# Antibody substitutions against a DUF488 domain-containing protein

Target, a DUF488 domain-containing protein: MFKIKRVYDTPSKDDGFRVLVDRIWPRGLSKETARIDLWLREIAPSAGLRKWFGHDPAKWPTFKTRYEKELDSKSALIEELLTLEKNYGIVTLVYGARDTEHNNAVVLKEYLETRKKGRSLNNCSSH

Starting Fv, numbered sequentially along each chain, with its residues marked VH or VL: VH: QVQLVQSGAEVKKPGASVKVSCKASGYTFTSYSMSWVRQAPGQGLEWMGVIWTDGDTDYAQKLQGRVTMTTDTSTSTAYMELRSLRSDDTAVYYCARLYISTMDVWGQGTTVTVSS VL: DIQMTQSPSSLSASVGDRVTITCRASEDIIKMLSWYQQKPGKAPKLLIYAASRLHTGVPSRFSGSGSGTDFTLTISSLQPEDFATYYCQQSFNGYTFGQGTKLEIK

Predicted structure:
């Protein structure tokens, strides 16, 4: 199961394996209280895409499409996240952005669920 | 098979520059960032910098202003140029593919000797 | 800079021994730590990433643990091919290596 959670919200045992998916460490985040298990900065949007987006909701449909295209070239990192989910049961993608609906973790979670569903269909293709 | 093959050994004088090449094969070059690490004789490993897949770079603070990392995607080759060489730049220079903030594939190393 | 201090600097052991190498970071790096093996004249090889995750193809006798500032690499039963120098590396801020631990045959 993949979940998303703002990194400043209180960690829970229900979060499972916690992966920070931002390129830059969030400001004012305490390492001791954040309970980050892996900082996977390579999965984050490119610097150019992040700067272009600037958290502008009007740019969201284009940001989503462009970030999904970047993720298409990161299949090894996607497979690592799928493996973590298989091993730990729950992987929570944590992010720093204030906008809980228009951020990189939302896109990444949707991308992972689509790949997981496609992976499951291939494994169950027979009998 | 994933491979990083580096250019040959170089002997340089102080004040010169060196440019080491690193040719990648066996994987999609543009999907992974490249890091550079050096090792002085009898010493440990020293990180020099990284060139990200989008062409952005981060350099070790002590090398800022002297190092330039580039790529040529048409030849799947990464380059590291170190300028204003000093005798303490004598080292083996490695390229390494960056994956999950670690260096999972390394080149064979390039010996650079800086002597007067 | 985040400084990484390995202990011991060198270690003698026999085939079949259990070996433990430690690495201490000068500040909290969460689990952003990897371990590498290097043999003379060769490039390093990745063993462990994210403190405890085995890299593909690495024998299960290698294991890693730790979080925050204190980390351990364990080899449960030494093999002849395990005699090498081992490095830890943090990747939280920059990519600082420890000074290395040389593992020698006794």
């Amino acid at each position: 199961m993949f979940k998303i959670k703002r990194v400043y919200d209180t960690p829970s045992k229900d979060d499972g394996f916690r992966v920070l998916v931002d390129r830059i460490w969030p400001r004012g985040l305490s390492k001791e209280t954040a309970r980050i298990d892996l900082w996977l900065r390579e999965i984050a949007p490119s610097a150019g895409l992040r700067k272009w987006f600037g958290h502008d909701p009007a740019k969201w449909p284009t940001f989503k499409t462009r970030y999904e295209k970047e993720l298409d070239s990161k299949s090894a990192l996607i497979e690592e996240l799928l493996t973590l989910e298989k091993n730990y049961g729950i992987v929570t993608l944590v992010y720093g952005a204030r906008d809980t609906e228009h951020n990189n973790a939302v896109v990444l979670k949707e991308y992972l669920e689509t790949r997981k569903k496609g992976r499951s269909l291939n494994n169950c293709s027979s009998h | 098979q994933v491979q990083l093959v580096q250019s040959g050994a170089e002997v340089k004088k102080p004040g010169a520059s060196v440019k080491v090449s690193c040719k990648a094969s066996g994987y999609t070059f543009t999907s992974y960032s490249m890091s550079w690490v050096r090792q002085a004789p009898g010493q440990g490993l020293e990180w020099m910098g990284v060139i990200w897949t989008d062409g952005d770079t981060d350099y070790a603070q002590k090398l800022q202003g002297r190092v330039t990392m580039t790529t040529d995607t048409s030849t799947s080759t990464a380059y590291m140029e170190l300028r204003s060489l000093r005798s303490d730049d004598t080292a083996v220079y490695y390229c390494a593919r960056l994956y999950i903030s670690t260096m999972d594939v390394w080149g064979q190393g390039t010996t650079v000797t800086v002597s007067s | 800079d985040i400084q990484m201090t390995q202990s011991p600097s060198s270690l003698s052991a026999s085939v079949g021994d259990r070996v433990t190498i430690t690495c201490r970071a000068s500040e909290d790096i969460i689990k952003m730590l990897s371990w590498y093996q290097q043999k003379p004249g060769k490039a390093p090889k990745l063993l462990i990433y994210a403190a405890s995750r085995l890299h593909t193809g690495v024998p299960s006798r290698f294991s890693g643990s730790g979080s925050g500032t204190d980390f351990t690499l364990t080899i449960s039963s030494l093999q002849p091919e395990d005699f090498a120098t081992y490095y830890c590396q943090q990747s939280f801020n920059g990519y600082t290596f420890g000074q290395g631990t040389k593992l020698e045959i006794k």

All structures and binding changes here are computed, and none has been checked by experiment.

## CDR-H3 and the light-chain loops

Trial 1. What is the net effect of VH Y99F and VH I100V on binding?

Prediction: A net gain, making this the reference. In CDR-H3, VH F99 gives up a hydrogen bond to the target's A76 backbone but still rests against A76 and L77. The smaller VH V100 keeps isoleucine's contacts. This largely nonpolar patch appears to need neither the hydroxyl nor the extra bulk.

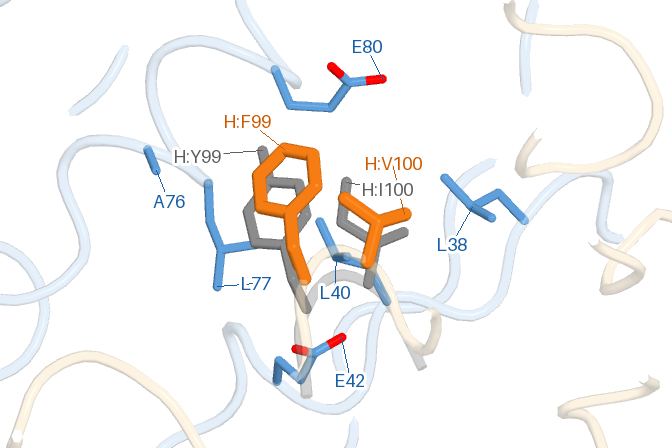
VH Y99F and I100V near target L40, A76 and L77, with old side chains gray, new ones orange and target residues blue. Only one of the repeated predictions is pictured each time, with dashes for its possible hydrogen bonds; a bond that most other predictions lack is treated as absent in the text.

Trial 2. After VL I30E, K31H and S91Q, does binding go down?

Prediction: Yes, sharply. In CDR-L1, VL E30 puts a negative charge beside target D37, while VL H31 replaces the salt bridge to D37 with a hydrogen bond. In CDR-L3, VL Q91 loses a backbone hydrogen bond to target R41. Charge repulsion probably contributes.

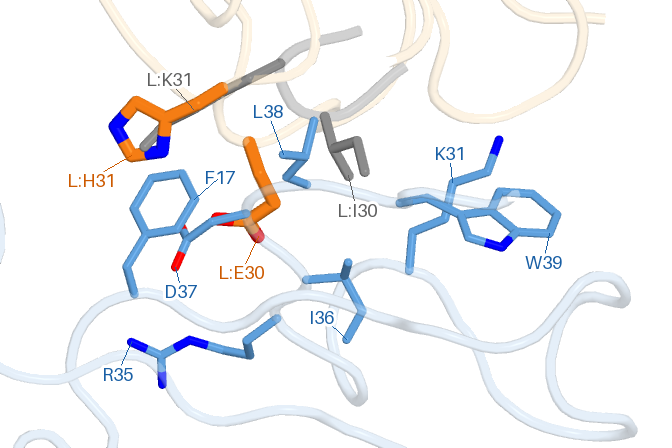
VL I30E and K31H near target I36, D37 and L38.

Trial 3. How does binding shift, if at all, with VH S101G and VL S52D?

Prediction: It shifts downward. Glycine in CDR-H3 keeps the backbone hydrogen bond to target E42 but loses serine's side-chain bond, with nothing to replace it. That seems the likelier cost, since VL D52 in CDR-L2 only grazes target Y88.

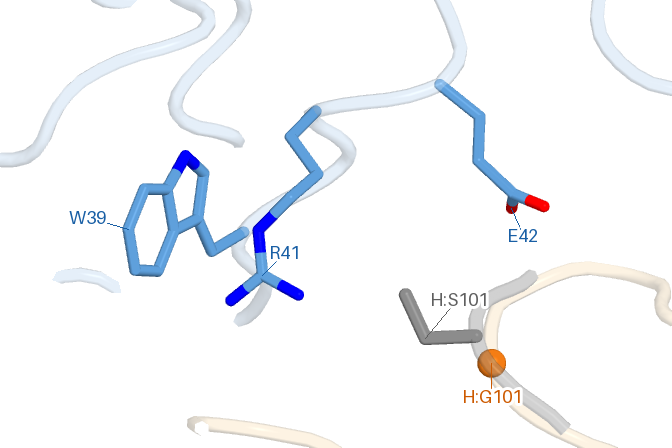
VH S101G near target W39, R41 and E42.

Trial 4. Briefly, what do VH Y32G, VH V100I and VL A50E do to binding?

Prediction: They impair it greatly. Glycine removes CDR-H1's ring from target A76, and VH I100 leans toward target L77, away from L38 and L40. VL E50 in CDR-L2 brings a charge near the target's nonpolar L38 without gaining a salt bridge, which may add to the cost.

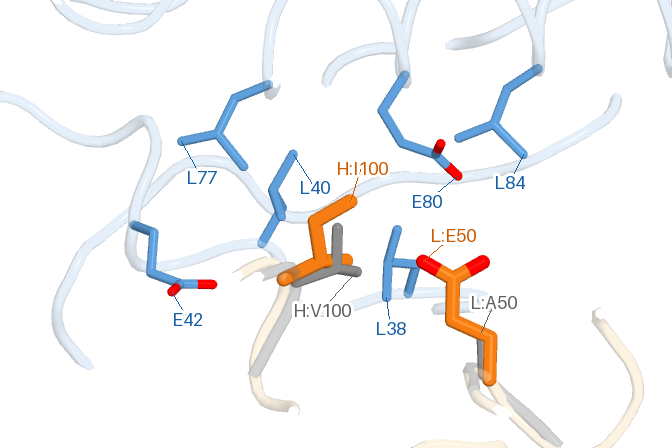
VH V100I and VL A50E near target L38, L40 and L77.

Trial 5. Would VH S31D, VH V100I and VL M32Q be worth keeping?

Prediction: No, binding declines. VH D31 in CDR-H1 loses serine's hydrogen bond to the target's S73 backbone, while VH I100 matches valine's contacts. VL Q32 in CDR-L1 gains a bond to the target's W39 backbone, apparently too little to compensate.

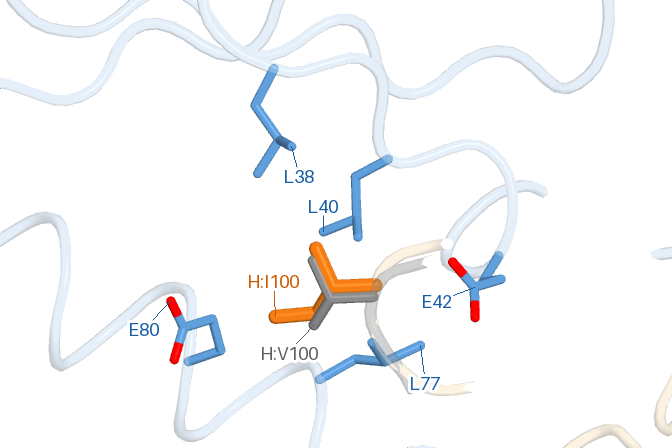
VH V100I near target L38, L40 and E80.

## Around target D37 to R41

Trial 6. What is the net effect of VH D58E, VL I29V and VL M32N?

Prediction: A net gain in binding, and this becomes the reference. In CDR-H2, the longer VH E58 reaches target R41 to form a salt bridge. In CDR-L1, VL N32 stays against target W39 and adds a hydrogen bond to its backbone, while VL 29 remains out of steady contact. Either new polar link could explain the gain.

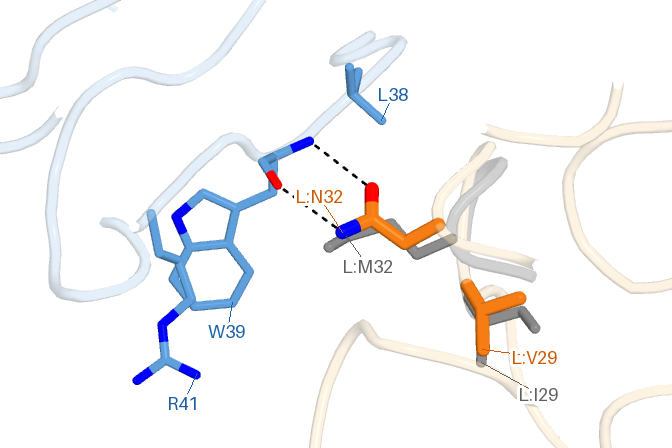
VL M32N and I29V with target L38, W39 and R41.

Trial 7. After VH E58D, VH F99Y and VL N32M, does binding go down?

Prediction: Yes, it does. These reversions remove the salt bridge to target R41 and the hydrogen bond to W39, supporting the value of those links. VH Y99 gains a hydrogen bond to target E80 but leaves L77.

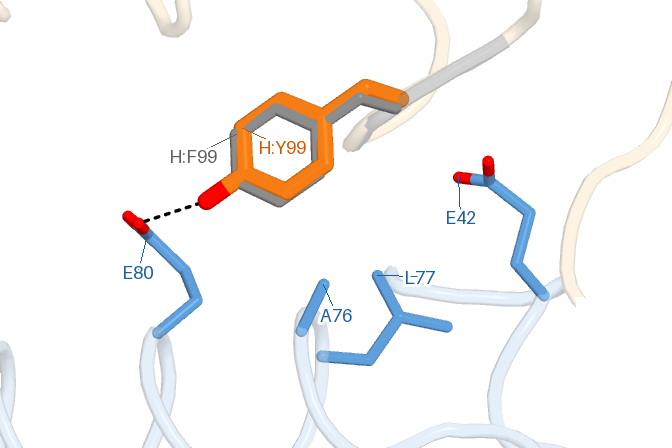
VH F99Y near target A76, L77 and E80.

Trial 8. How does binding shift, if at all, with VH S101Q, VL K31R and VL Y95F?

Prediction: It hardly shifts, so the reference stands. VH Q101 trades a side-chain hydrogen bond with target E42 for bonds to the W39 and R41 backbone. VL R31 adds a salt bridge to target D37, and VL F95 in CDR-L3 loses a glancing contact with target R41. The contacts do not explain why no gain follows.

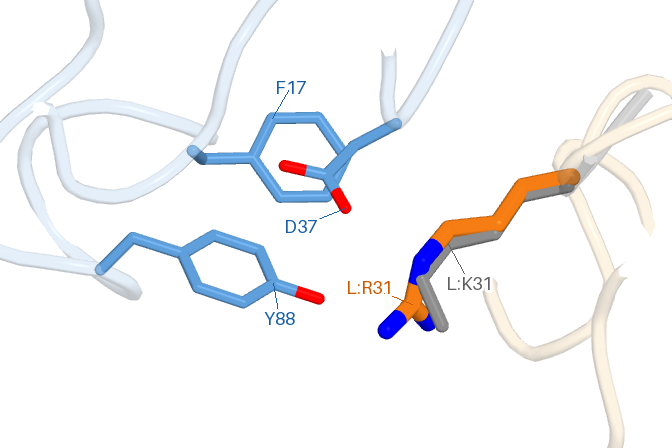
VL K31R near target F17, D37 and Y88.

Trial 9. Briefly, what do VH V100L and VL I30G do to binding?

Prediction: They impair it severely. VH L100 gains contact with target L77 and E80, but glycine removes the VL side chain lying along target I36 to W39. Nearby VL D28 also releases target K31. The lost nonpolar packing is the likelier cause.

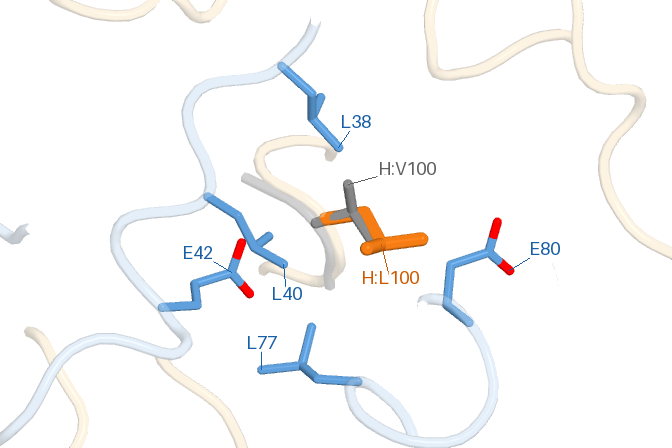
VH V100L near target L40, L77 and E80.

## Target E80 and the surrounding interface

Trial 10. Would VH Y32S, VH E58K and VL R53H be worth keeping?

Prediction: No, binding declines steeply. VH S32 no longer reaches target A76, and reversing the charge at VH 58 breaks the salt bridge to target R41. In CDR-L2, VL H53 lies against target L84, N87 and Y88 instead of pairing with E80. Any of these losses could matter.

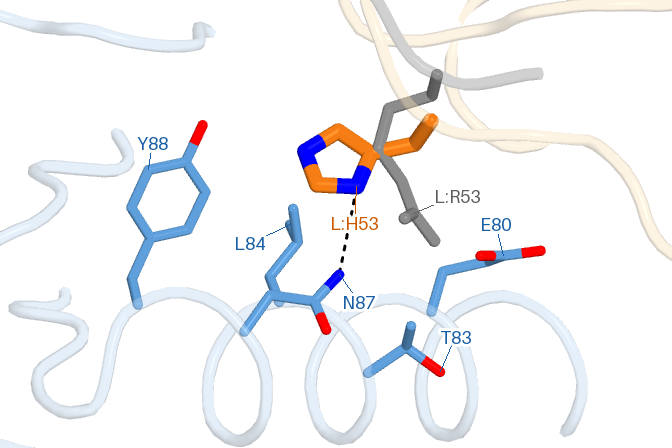
VL R53H near target E80, L84, N87 and Y88.

Trial 11. What is the net effect of VH S31T and VL Y49W?

Prediction: A large net loss in binding. VH T31 preserves the bond to target S73. In the framework, VL W49 touches target E80 and L84 but lacks tyrosine's hydrogen bond to E80, and VL R53 loses its salt bridge there too. The bulkier ring may disrupt this polar cluster.

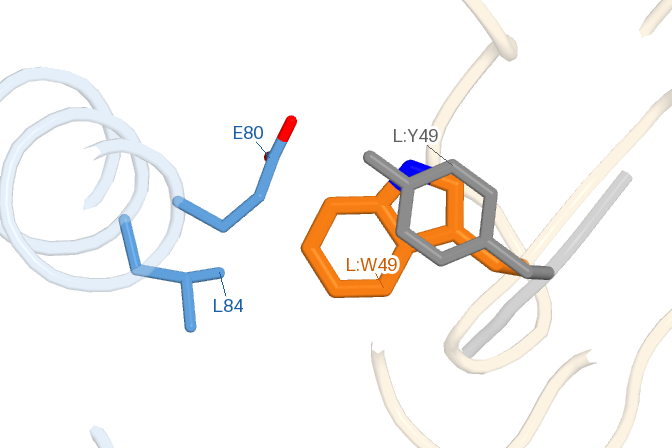
VL Y49W near target E80 and L84.

Trial 12. After VH V100I and VL F92E, does binding go down?

Prediction: Yes, greatly, although the modelled complex is too uncertain to read contacts from. In the reference, VL F92 in CDR-L3 nestles against target W25, K31 and W39. An acid may suit that aromatic patch poorly, but its effect cannot be separated from that of VH I100.

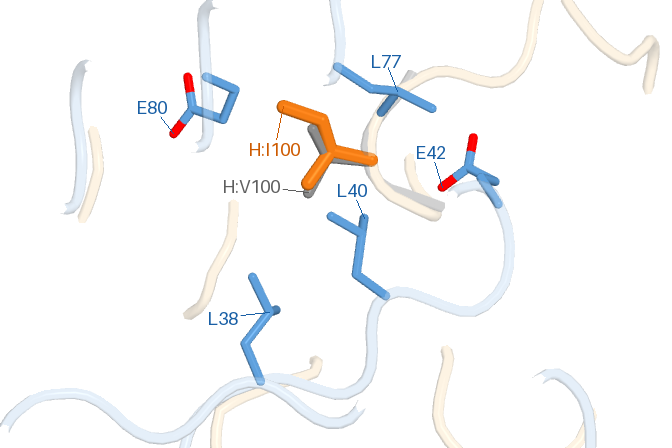
VH V100I with target L38, L40 and E42.

Trial 13. How does binding shift, if at all, with VH Y32I, VH F99Y and VL R53L?

Prediction: It shifts far downward. VH I32 loses contact with target A76, and VH Y99 withdraws from target L77 and E80. VL L53 meets target L84 but cannot pair with E80, suggesting that nonpolar contact is a poor exchange for that salt bridge.

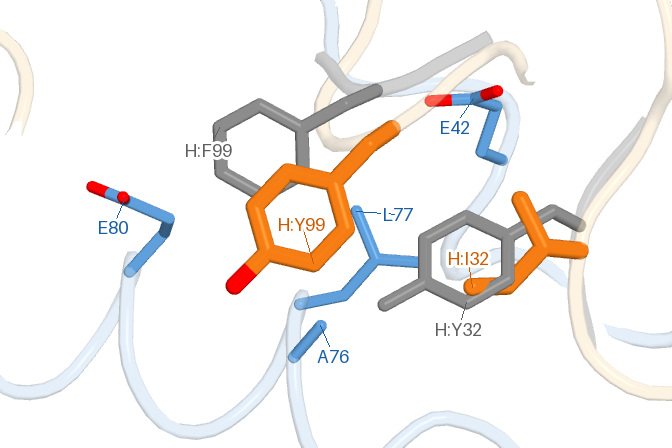
VH F99Y and Y32I with target A76, L77 and E80.

## CDR-H2 and the target's R23 loop

Trial 14. Briefly, what do VH D54T and VH L98N do to binding?

Prediction: They impair it heavily. In CDR-H2, neutral VH T54 forfeits aspartate's salt bridge to target R23 and its hydrogen bond to the A47 backbone. VH N98 in CDR-H3 loses only a faint contact with target E42, though it might also alter the loop. VH E58 parts from target R41 as well.

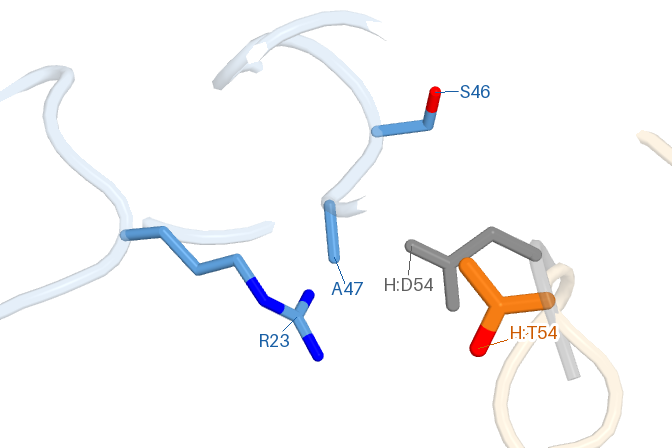
VH D54T near target R23, S46 and A47.

Trial 15. Would VH W52H, VH D56Y and VL F92R be worth keeping?

Prediction: Not especially; binding barely changes, and the reference stays. In CDR-H2, VH H52 loses tryptophan's packing against target R41 and E42, and VH Y56 gives up a salt bridge to target R23. VL R92 retains only target W25. These thinner contacts leave the level outcome unexplained.

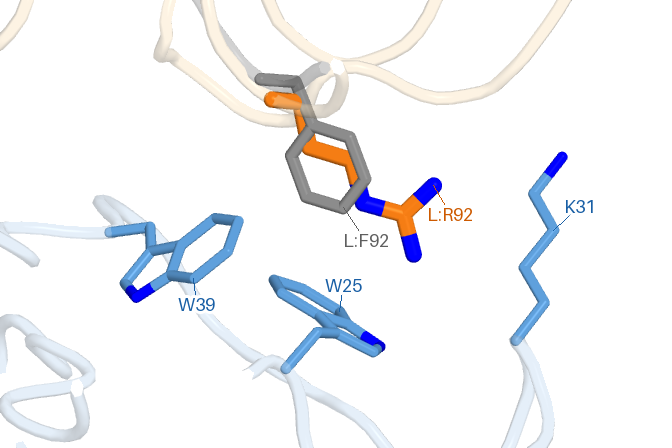
VL F92R near target W25, K31 and W39.

Trial 16. What is the net effect of VH Y32V, VH D56E and VL N32D?

Prediction: A large net loss in binding. VH E56 keeps the bridge to target R23 and reaches A47, but VH V32 loses target A76. VL D32 still bonds to the target's W39 backbone, though its packing there is gone. The missing tyrosine ring or the new VL charge may be responsible.

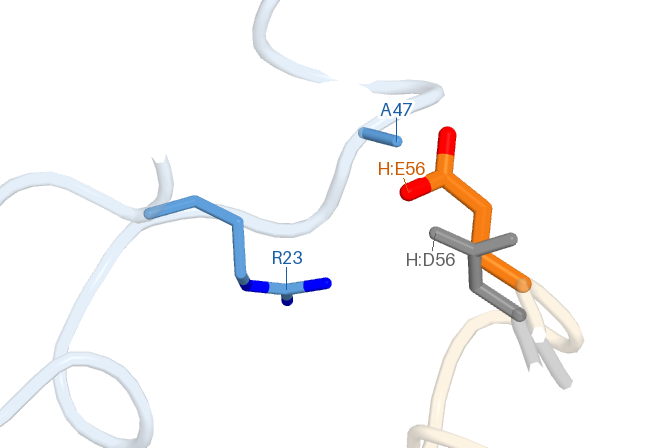
VH D56E near target R23 and A47.

Trial 17. After VH D56E, VL I30L and VL S52D, does binding go down?

Prediction: No, it goes up, making this the reference. The longer VH E56 pairs with target K51 as well as R23 and touches A47. VL L30 keeps target I36 and W39 while exchanging D37 and L38 for W25 and K31. Both plausibly help, whereas VL D52 merely brushes target Y88.

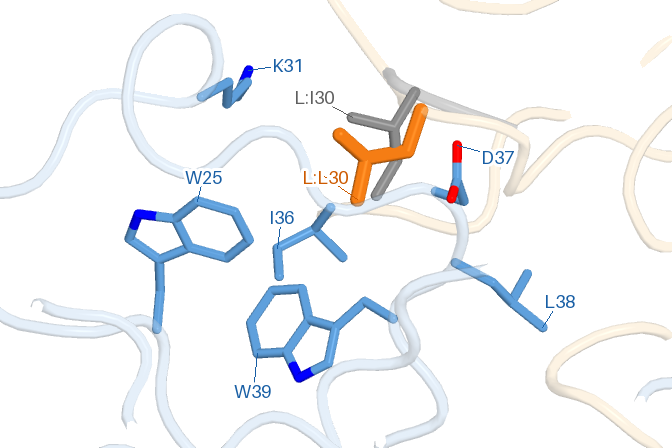
VL I30L near target W25, K31, I36 and W39.

## The whole interface

The best design comes from trial 17 and is predicted to bind far better than the start. It carries VH D56E, D58E, Y99F and I100V, with VL I29V, I30L, M32N and S52D.

Final sequence: VH: QVQLVQSGAEVKKPGASVKVSCKASGYTFTSYSMSWVRQAPGQGLEWMGVIWTDGETEYAQKLQGRVTMTTDTSTSTAYMELRSLRSDDTAVYYCARLFVSTMDVWGQGTTVTVSS VL: DIQMTQSPSSLSASVGDRVTITCRASEDVLKNLSWYQQKPGKAPKLLIYAADRLHTGVPSRFSGSGSGTDFTLTISSLQPEDFATYYCQQSFNGYTFGQGTKLEIK

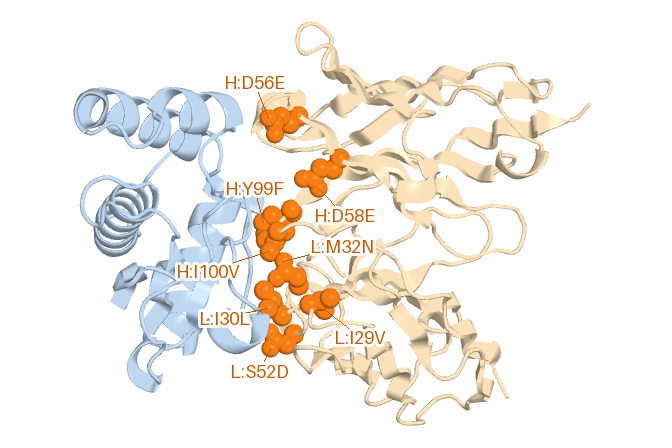
The final complex, with the target pale blue, the binder pale orange and side chains that differ from the start as orange spheres.

Because substitutions come in groups, preferences at single positions are inferences. The predictions favor acidic CDR-H2 side chains facing target R23, K51 and R41: aspartate at VH 54 and glutamate at VH 56 and 58. They also favor VL Y49 and VL R53 as partners for target E80, and hydrogen bonds from VH S31, VH S101 and VL N32 to target S73, E42 and W39, respectively.

For packing, they favor aromatic VH Y32 and VH F99 against target A76, compact VH V100 against target L40, and nonpolar VL L30 beside target W25 and W39. VL F92 shares that last patch, though arginine appears tolerable there.

They disfavor removing the VH 32 ring, placing glycine or an acid at VL 30, putting an acid at VL 50 or 92, enlarging VL 49, and giving up the charges at VH 54 or VL 53.